Minibinder design against ribosomal protein uL23

The target is large ribosomal subunit protein uL23 from Candidatus Sneabacter namystus.

Target sequence: MNLYDIIRRPLVTEKALKLESEYVDKKKYLFYVSKKTNKKEVEAAVSRIFNVKVIGVNMLNVKGKVKSYKRTLGKRPDMKKAVVTVQKGDTIKEISDIIRQ

Starting binder: SDEAKIVRVMILAEALMQKLRRKGDFNPEEEREIMRIFREGGSVEEVRRRLEELLRRVKSPSIRKVIEILIKRLQ

Predicted starting complex, target first:
Amino acid sequence: MNLYDIIRRPLVTEKALKLESEYVDKKKYLFYVSKKTNKKEVEAAVSRIFNVKVIGVNMLNVKGKVKSYKRTLGKRPDMKKAVVTVQKGDTIKEISDIIRQ
Amino acid sequence: SDEAKIVRVMILAEALMQKLRRKGDFNPEEEREIMRIFREGGSVEEVRRRLEELLRRVKSPSIRKVIEILIKRLQ
């Protein structure tokens, strides 16, 4: 699975911003990731993309609102959420710099 | 690697556009065109060139600024 298939996009919602700022020495970042991926692939992908040391990944399921509708001709989202924790002193500047502007 | 760099800049693009959306300052068609360029991929130079071409067509001042930032980050 290539890097495009693993990491789909960041979340920079208000909740994600609070999470990033909560711990000065262990920054956490929220991403949408492929449903087919796992913690190890996400860890490797984030490390390779951003040149940071990842010390933790927590996978979160997409909310079950899709279950409230019967299957339609439309396509379900093929993503999960991941909370990625980086080592002390590392930041994902592409996200952190945007938050602080 | 070109793939890592392109994905890194694509993530920056998404972060910038999400910030614009929170301010109510977004154009979904222009945002989709930016993301199409990244999905089509290719070399760093090819992605940068397509972004330069898109910049000539985009009217939204904030989206134009996003594209300019992305072009600079691709070298």
């Amino acid at each position: 699975m290539n890097l495009y298939d693993i990491i789909r996009r960041p979340l920079v919602t208000e909740k994600a911003l609070k999470l990033e700022s909560e711990y000065v020495d262990k920054k956490k970042y929220l991403f949408y990731v492929s449903k087919k991926t796992n913690k190890k692939e996400v860890e490797a992908a984030v490390s390779r993309i951003f040149n940071v040391k990842v010390i933790g990944v927590n996978m979160l399921n997409v909310k079950g609102k899709v279950k409230s509708y019967k299957r339609t001709l439309g396509k379900r989202p093929d993503m999960k959420k991941a909370v990625v924790t980086v080592q002390k002193g590392d930041t994902i500047k592409e996200i952190s710099d945007i938050i602080r502007q | 690697s070109d793939e890592a760099k392109i994905v890194r800049v694509m993530i920056l693009a998404e972060a910038l556009m999400q910030k614009l959306r929170r301010k109510g300052d977004f154009n979904p068609e222009e945002e989709r065109e930016i993301m199409r360029i990244f999905r089509e991929g290719g070399s760093v130079e090819e992605v940068r060139r397509r972004l330069e071409e898109l910049l000539r067509r985009v009217k939204s001042p904030s989206i134009r600024k996003v594209i300019e930032i992305l072009i600079k980050r691709l070298q």

All structures and effects on binding described here are computed predictions, not measurements.

1. The first design makes Arg8Pro and Gln18Asn in the binder's first helix. Arg8 forms a salt bridge with target Glu94, lies against Phe50 and hydrogen-bonds to the Ile49 backbone, while Gln18 bonds to the backbone of target Pro10 and Val12. Predicted binding weakens sharply, and no reliable placement emerges. Proline probably disrupts the helix as well as removing the charge, and asparagine may be too short.

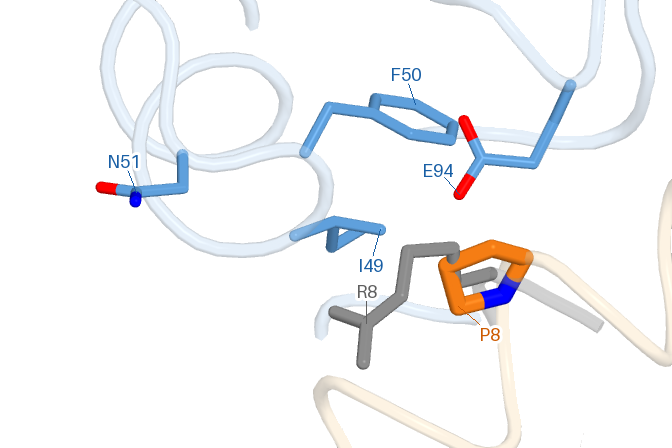
Arg8Pro near target Ile49, Phe50 and Glu94, with the old side chain gray, the new one orange and target residues blue. The close-ups each come from a single predicted structure, whose polar contacts are dashed; the text counts only contacts that most of the models share.

2. Ile6Val and Ala15Phe change residues resting on target Tyr4 and Ile98, respectively. This design ranks far worse than the starting binder, which remains the template. The complex is too uncertain to interpret, though a phenyl ring may not fit where alanine sat.

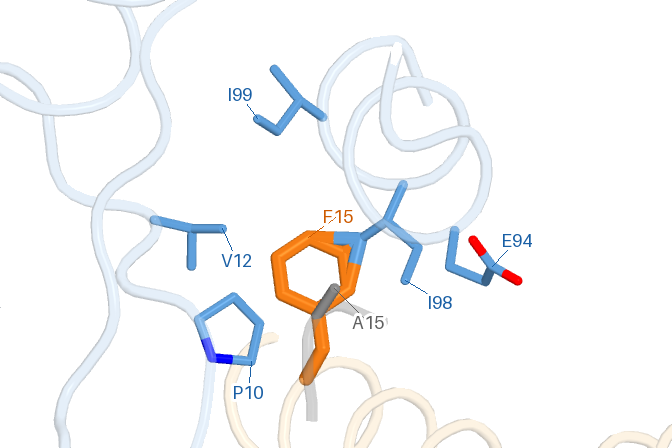
Ala15Phe near target Pro10, Val12 and Ile98.

3. Glu14Gln alters a residue lying against target Arg9 and Pro10, and Lys65Arg one in the fourth helix with no lasting target contact. The modelled interaction gets stronger, and this design becomes the template. Gln14 keeps both neighbors and adds a hydrogen bond to the target Arg8 backbone, plausibly because an amide can donate where a carboxylate cannot. Arg65 stays off the interface, so Gln14 is the likelier contributor, although it is not tested alone.

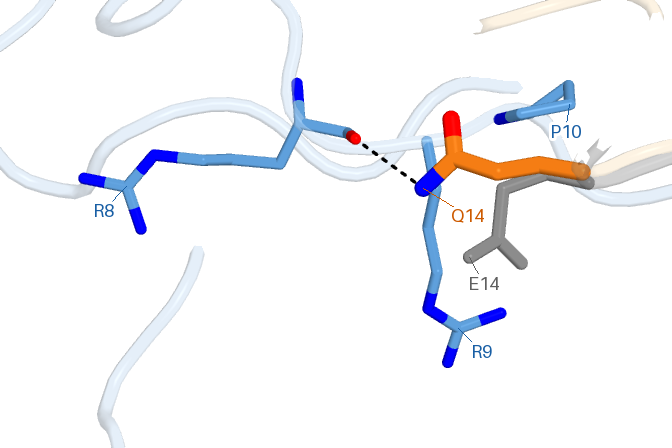
Glu14Gln beside target Arg8, Arg9 and Pro10.

4. Glu3Lys comes with Arg8Gly. Glu3 touches target Leu3 and Tyr4 and bonds to the Leu3 backbone, and Arg8 holds the salt bridge to target Glu94. The pair is predicted to be very harmful. Lys3 makes no stable contact and Gly8 only grazes target Ile49, so the loss of both polar anchors is the likely cause.

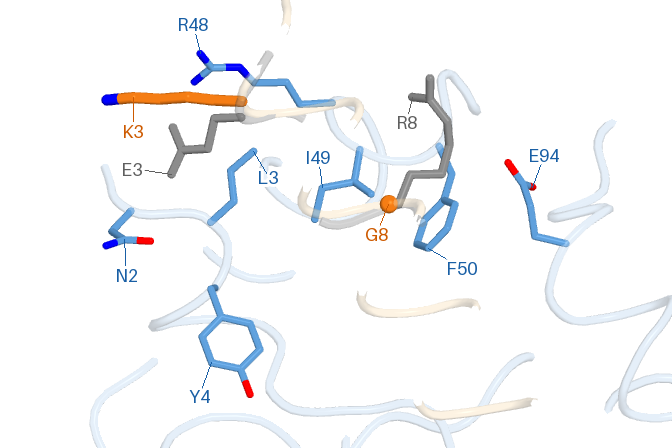
Glu3Lys and Arg8Gly with target Leu3, Tyr4, Ile49, Phe50 and Glu94.

5. Val7Ala shrinks a side chain touching target Tyr4 and Ile49, while Leu16Tyr enlarges one touching target Ile98. By the score, the result is much inferior to the template. Ala7 contacts target Leu3 and Ile49, Tyr16 finds no new partner, and binder Glu3 loses its backbone bond. Alanine may underfill its hydrophobic site, or the ring may shift the helix.

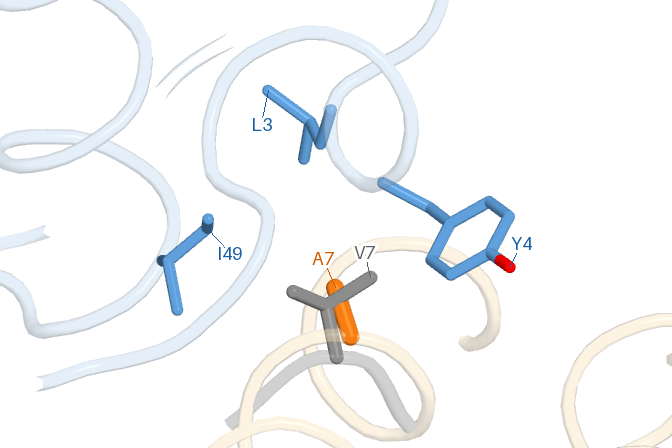
Val7Ala among target Leu3, Tyr4 and Ile49.

6. Ala4Ile and Ile11Phe enlarge residues on the first helix. Ala4 meets target Arg48, and Ile11 sits among target Arg9, Pro10, Phe50 and Ile95. The design ranks far worse. Both replacements reach target Ile49, and Phe11 also reaches Ile7, but binder Glu3 lets go of the target. The extra bulk may pry that end of the helix away.

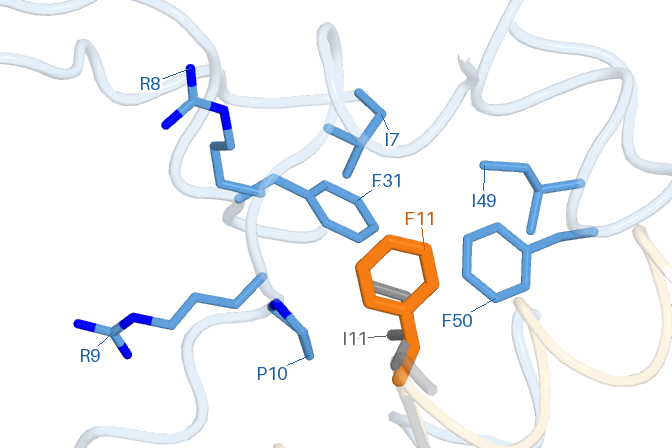
Ile11Phe near target Ile7, Pro10, Ile49 and Phe50.

7. Ile11Phe, at the same site by target Pro10 and Phe50, is now paired with Leu12Met, where leucine lies against target Glu94 and Ile98. Binding is predicted to weaken greatly. Met12 keeps those partners and Phe11 spreads to further ones, yet binder Glu3 and Gln14 lose their backbone bonds. Phenylalanine is common to this design and the previous one, suggesting that a rigid ring seats the helix poorly.

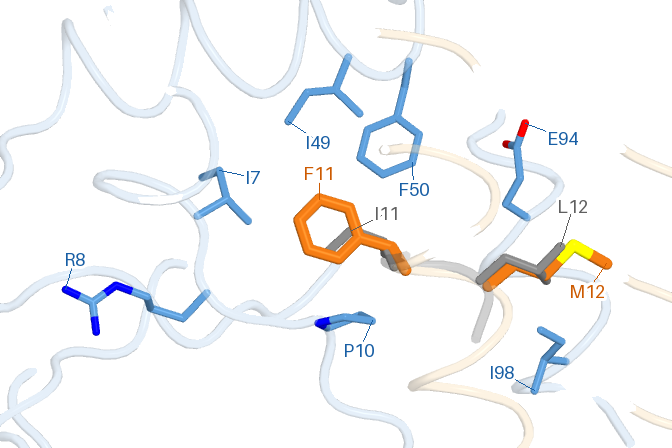
Ile11Phe and Leu12Met with target Pro10, Phe50, Glu94 and Ile98.

8. Glu3Gly and Gln14Leu replace the side chains that bond to the backbone of target Leu3 and Arg8, respectively. The modelled interaction gets weaker. Gly3 only brushes target Tyr4, while Leu14 still covers Arg9 and Pro10. Neither new side chain can hydrogen-bond, which probably explains the decline.

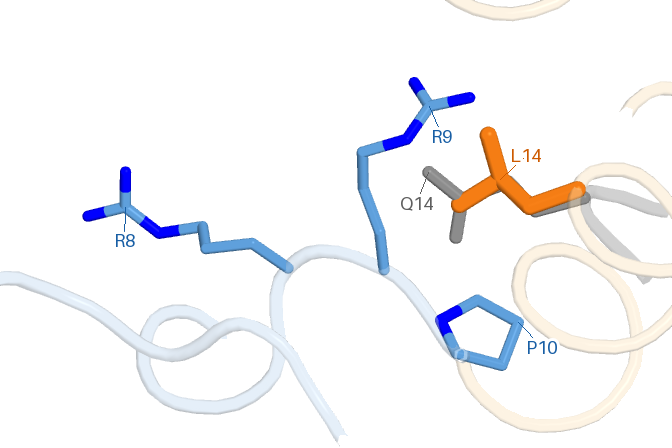
Gln14Leu against target Arg8, Arg9 and Pro10.

9. Ile11Met changes the residue among target Arg9, Pro10, Phe50 and Ile95, and Arg73Thr removes a salt bridge from the fourth helix to target Glu94. This design is superior by the score, and both substitutions pass into the template. Met11 gives up Ile95 but adds target Tyr4, Ile7 and Arg8, and binder Arg39 now meets Tyr4. Thr73 has no persistent contact. Flexible, unbranched methionine probably follows this surface better, though the two effects are not separated.

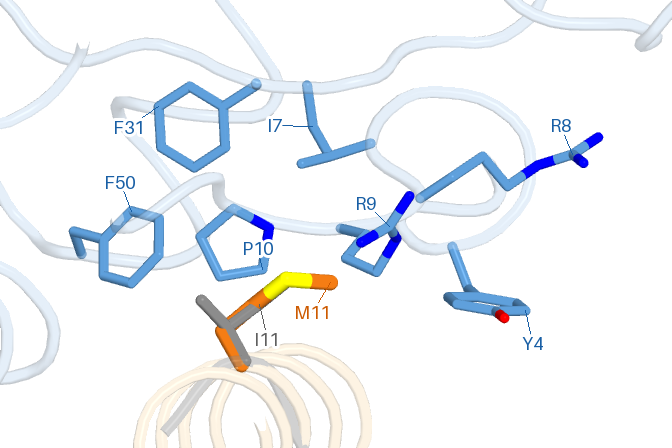
Ile11Met among target Tyr4, Ile7, Arg8, Arg9, Pro10 and Phe50.

10. Met11Arg and Leu12Gln put polar groups where methionine lies between target Tyr4, Pro10 and Phe50 and leucine touches target Glu94 and Ile98. They are predicted to be highly harmful. Arg11 bonds to the backbone of target Tyr4, Ile7 and Arg8, but Gln12 loses Ile98 and binder Glu3 loses target Leu3. The new bonds may not repay the cost of burying a charge and giving up hydrophobic contact.

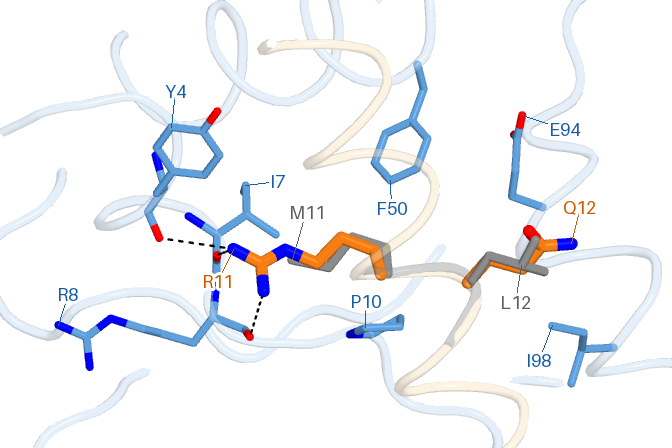
Met11Arg and Leu12Gln with target Tyr4, Ile7, Arg8, Phe50 and Ile98.

11. Gln14Arg replaces the amide bonded to the target Arg8 backbone, and Arg22Ala trims a residue that skims target Val12, Thr13 and Glu14. The design ranks well below the template. Arg14 bonds to target Tyr4 instead and leaves Pro10, while Ala22 holds no contact. A positive charge beside target Arg9 may also be unfavorable.

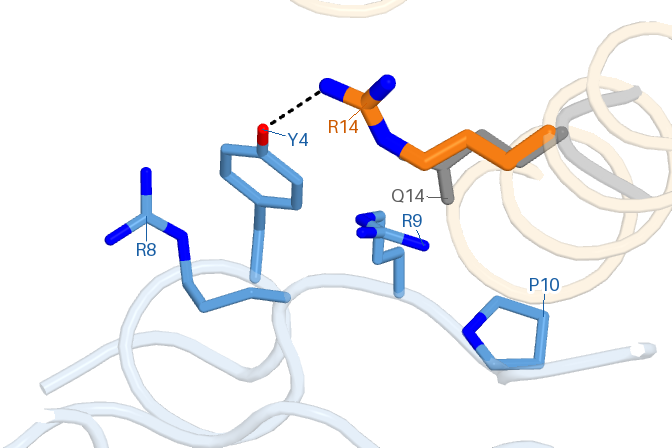
Gln14Arg near target Tyr4, Arg8, Arg9 and Pro10.

12. Val7Phe and Arg22Tyr introduce rings where valine contacts target Leu3 and Ile49 and arginine loosely borders target Val12 to Glu14. Predicted binding becomes much weaker. Tyr22 gains a hydrogen bond to target Glu14, and Phe7 reaches Tyr4 and Ile7. However, binder Glu3 and Met10 lose their hold on target Leu3 and Tyr4, respectively, so the ring at position 7 may crowd this patch.

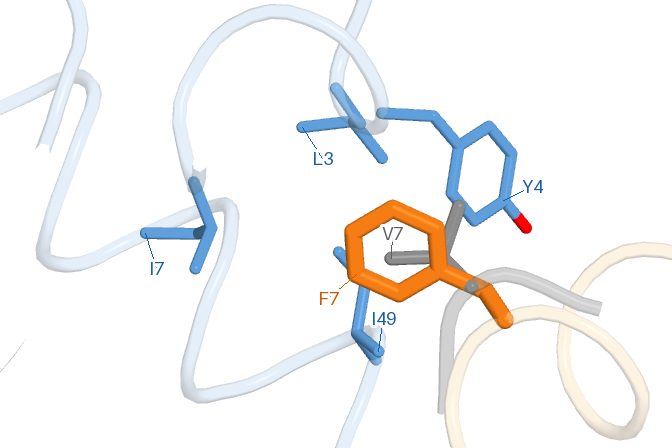
Val7Phe among target Leu3, Tyr4, Ile7 and Ile49.

13. Ala4Gly affects a residue in faint contact with target Leu3, Arg48 and Ile49, and Gln18Glu the one bonded to the backbone of target Pro10 and Val12. The design is far inferior by the score and yields no dependable binding arrangement. Glutamate cannot donate to a backbone carbonyl and glycine loosens helices, so either could be responsible.

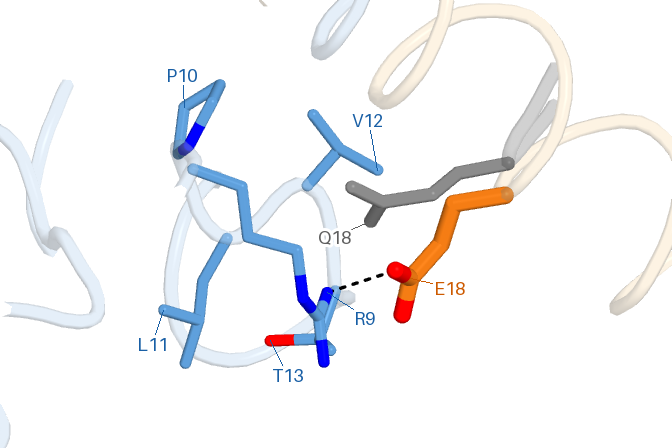
Gln18Glu beside target Pro10, Leu11 and Val12.

14. Ala4Leu enlarges that same lightly engaged residue near target Arg48, and Gln14Ile replaces the hydrogen-bond partner of target Arg8. The combination ranks worse. Leu4 rests on target Arg48 and Ile14 on Arg9 and Pro10, but the backbone bonds from binder positions 3 and 14 disappear. As with Leu14, hydrophobic contact seems not to make up for the amide.

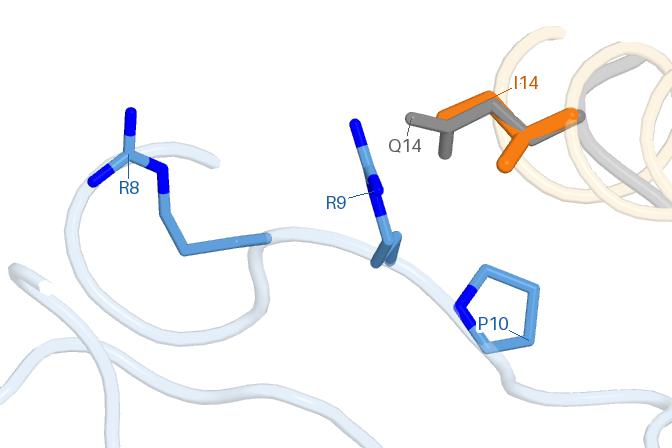
Gln14Ile against target Arg8, Arg9 and Pro10.

15. Ser1Lys changes the binder's first residue, which hardly meets target Arg48, and Met11Leu the one stretching from target Tyr4 to Phe50. They are predicted to weaken binding. Lys1 has no stable partner. Leu11 gains target Ile49 but misses Tyr4 and Arg8, and binder Arg39 also leaves Tyr4. Leucine probably lacks methionine's reach.

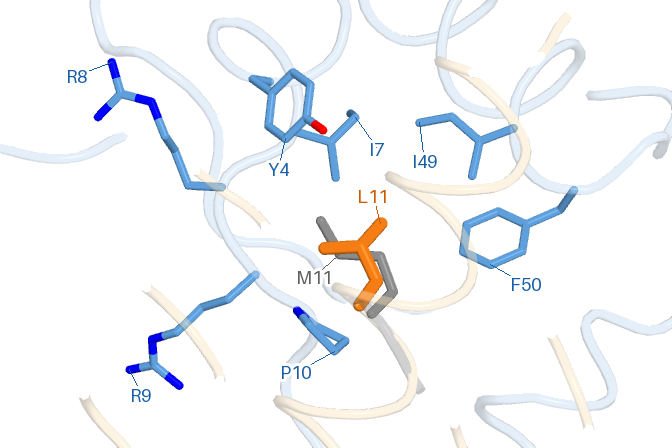
Met11Leu near target Tyr4, Ile7, Pro10, Ile49 and Phe50.

16. Glu3Gly removes the side chain bonded to the target Leu3 backbone, while Leu16Phe alters a contact with target Ile98. The modelled interaction gets far weaker. Gly3 loses contact, and Phe16 still touches only Ile98. The missing bond probably matters, but Glu3Gly accompanies a smaller decline in design 8, so the ring may add a cost that the contacts do not explain.

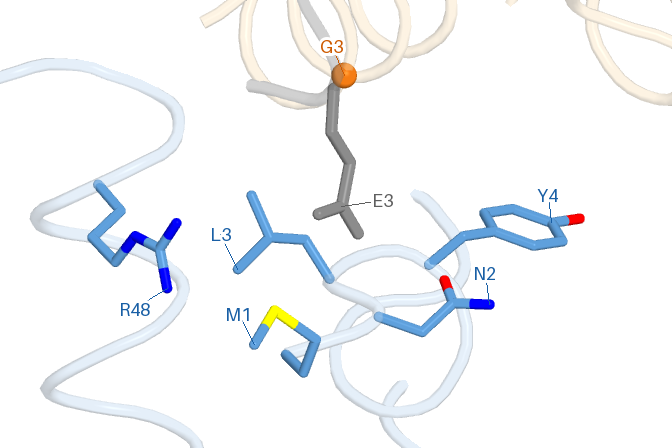
Glu3Gly near target Asn2, Leu3 and Tyr4.

The best overall is design 9, carrying Glu14Gln, Lys65Arg, Ile11Met and Arg73Thr. It ranks far above the starting binder, and its interface is predicted with confidence.

Final binder: SDEAKIVRVMMLAQALMQKLRRKGDFNPEEEREIMRIFREGGSVEEVRRRLEELLRRVKSPSIRRVIEILIKTLQ

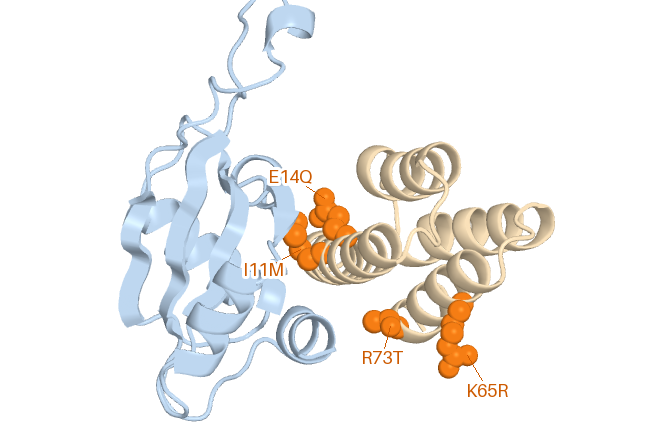
The final complex, with the target pale blue, the binder pale orange and side chains that differ from the start as orange spheres.

For this target, the predictions favor a helix with a closely fitted hydrophobic face and polar anchors along its length, though paired substitutions leave each preference an inference. At the center, binder position 11 favors flexible methionine, spanning target Tyr4, Ile7, Pro10 and Phe50. Around it, binder Val7 covers target Leu3 and Ile49, Met10 and Arg39 meet target Tyr4, and Leu12, Ala15, Leu16 and Lys19 surround target Ile98.

The favored anchors are binder Glu3 for the target Leu3 backbone, Arg8 for target Glu94 and the Ile49 backbone, and glutamines at 14 and 18 for the exposed backbone from target Arg8 to Val12. Designs rank lower with rings at binder positions 7, 11, 15 or 16, arginine at 11 or 14, aliphatic residues at 14, replacements for Ala4, or glycine or proline in the first helix. Extra contacts tend not to help when they come at the expense of these anchors.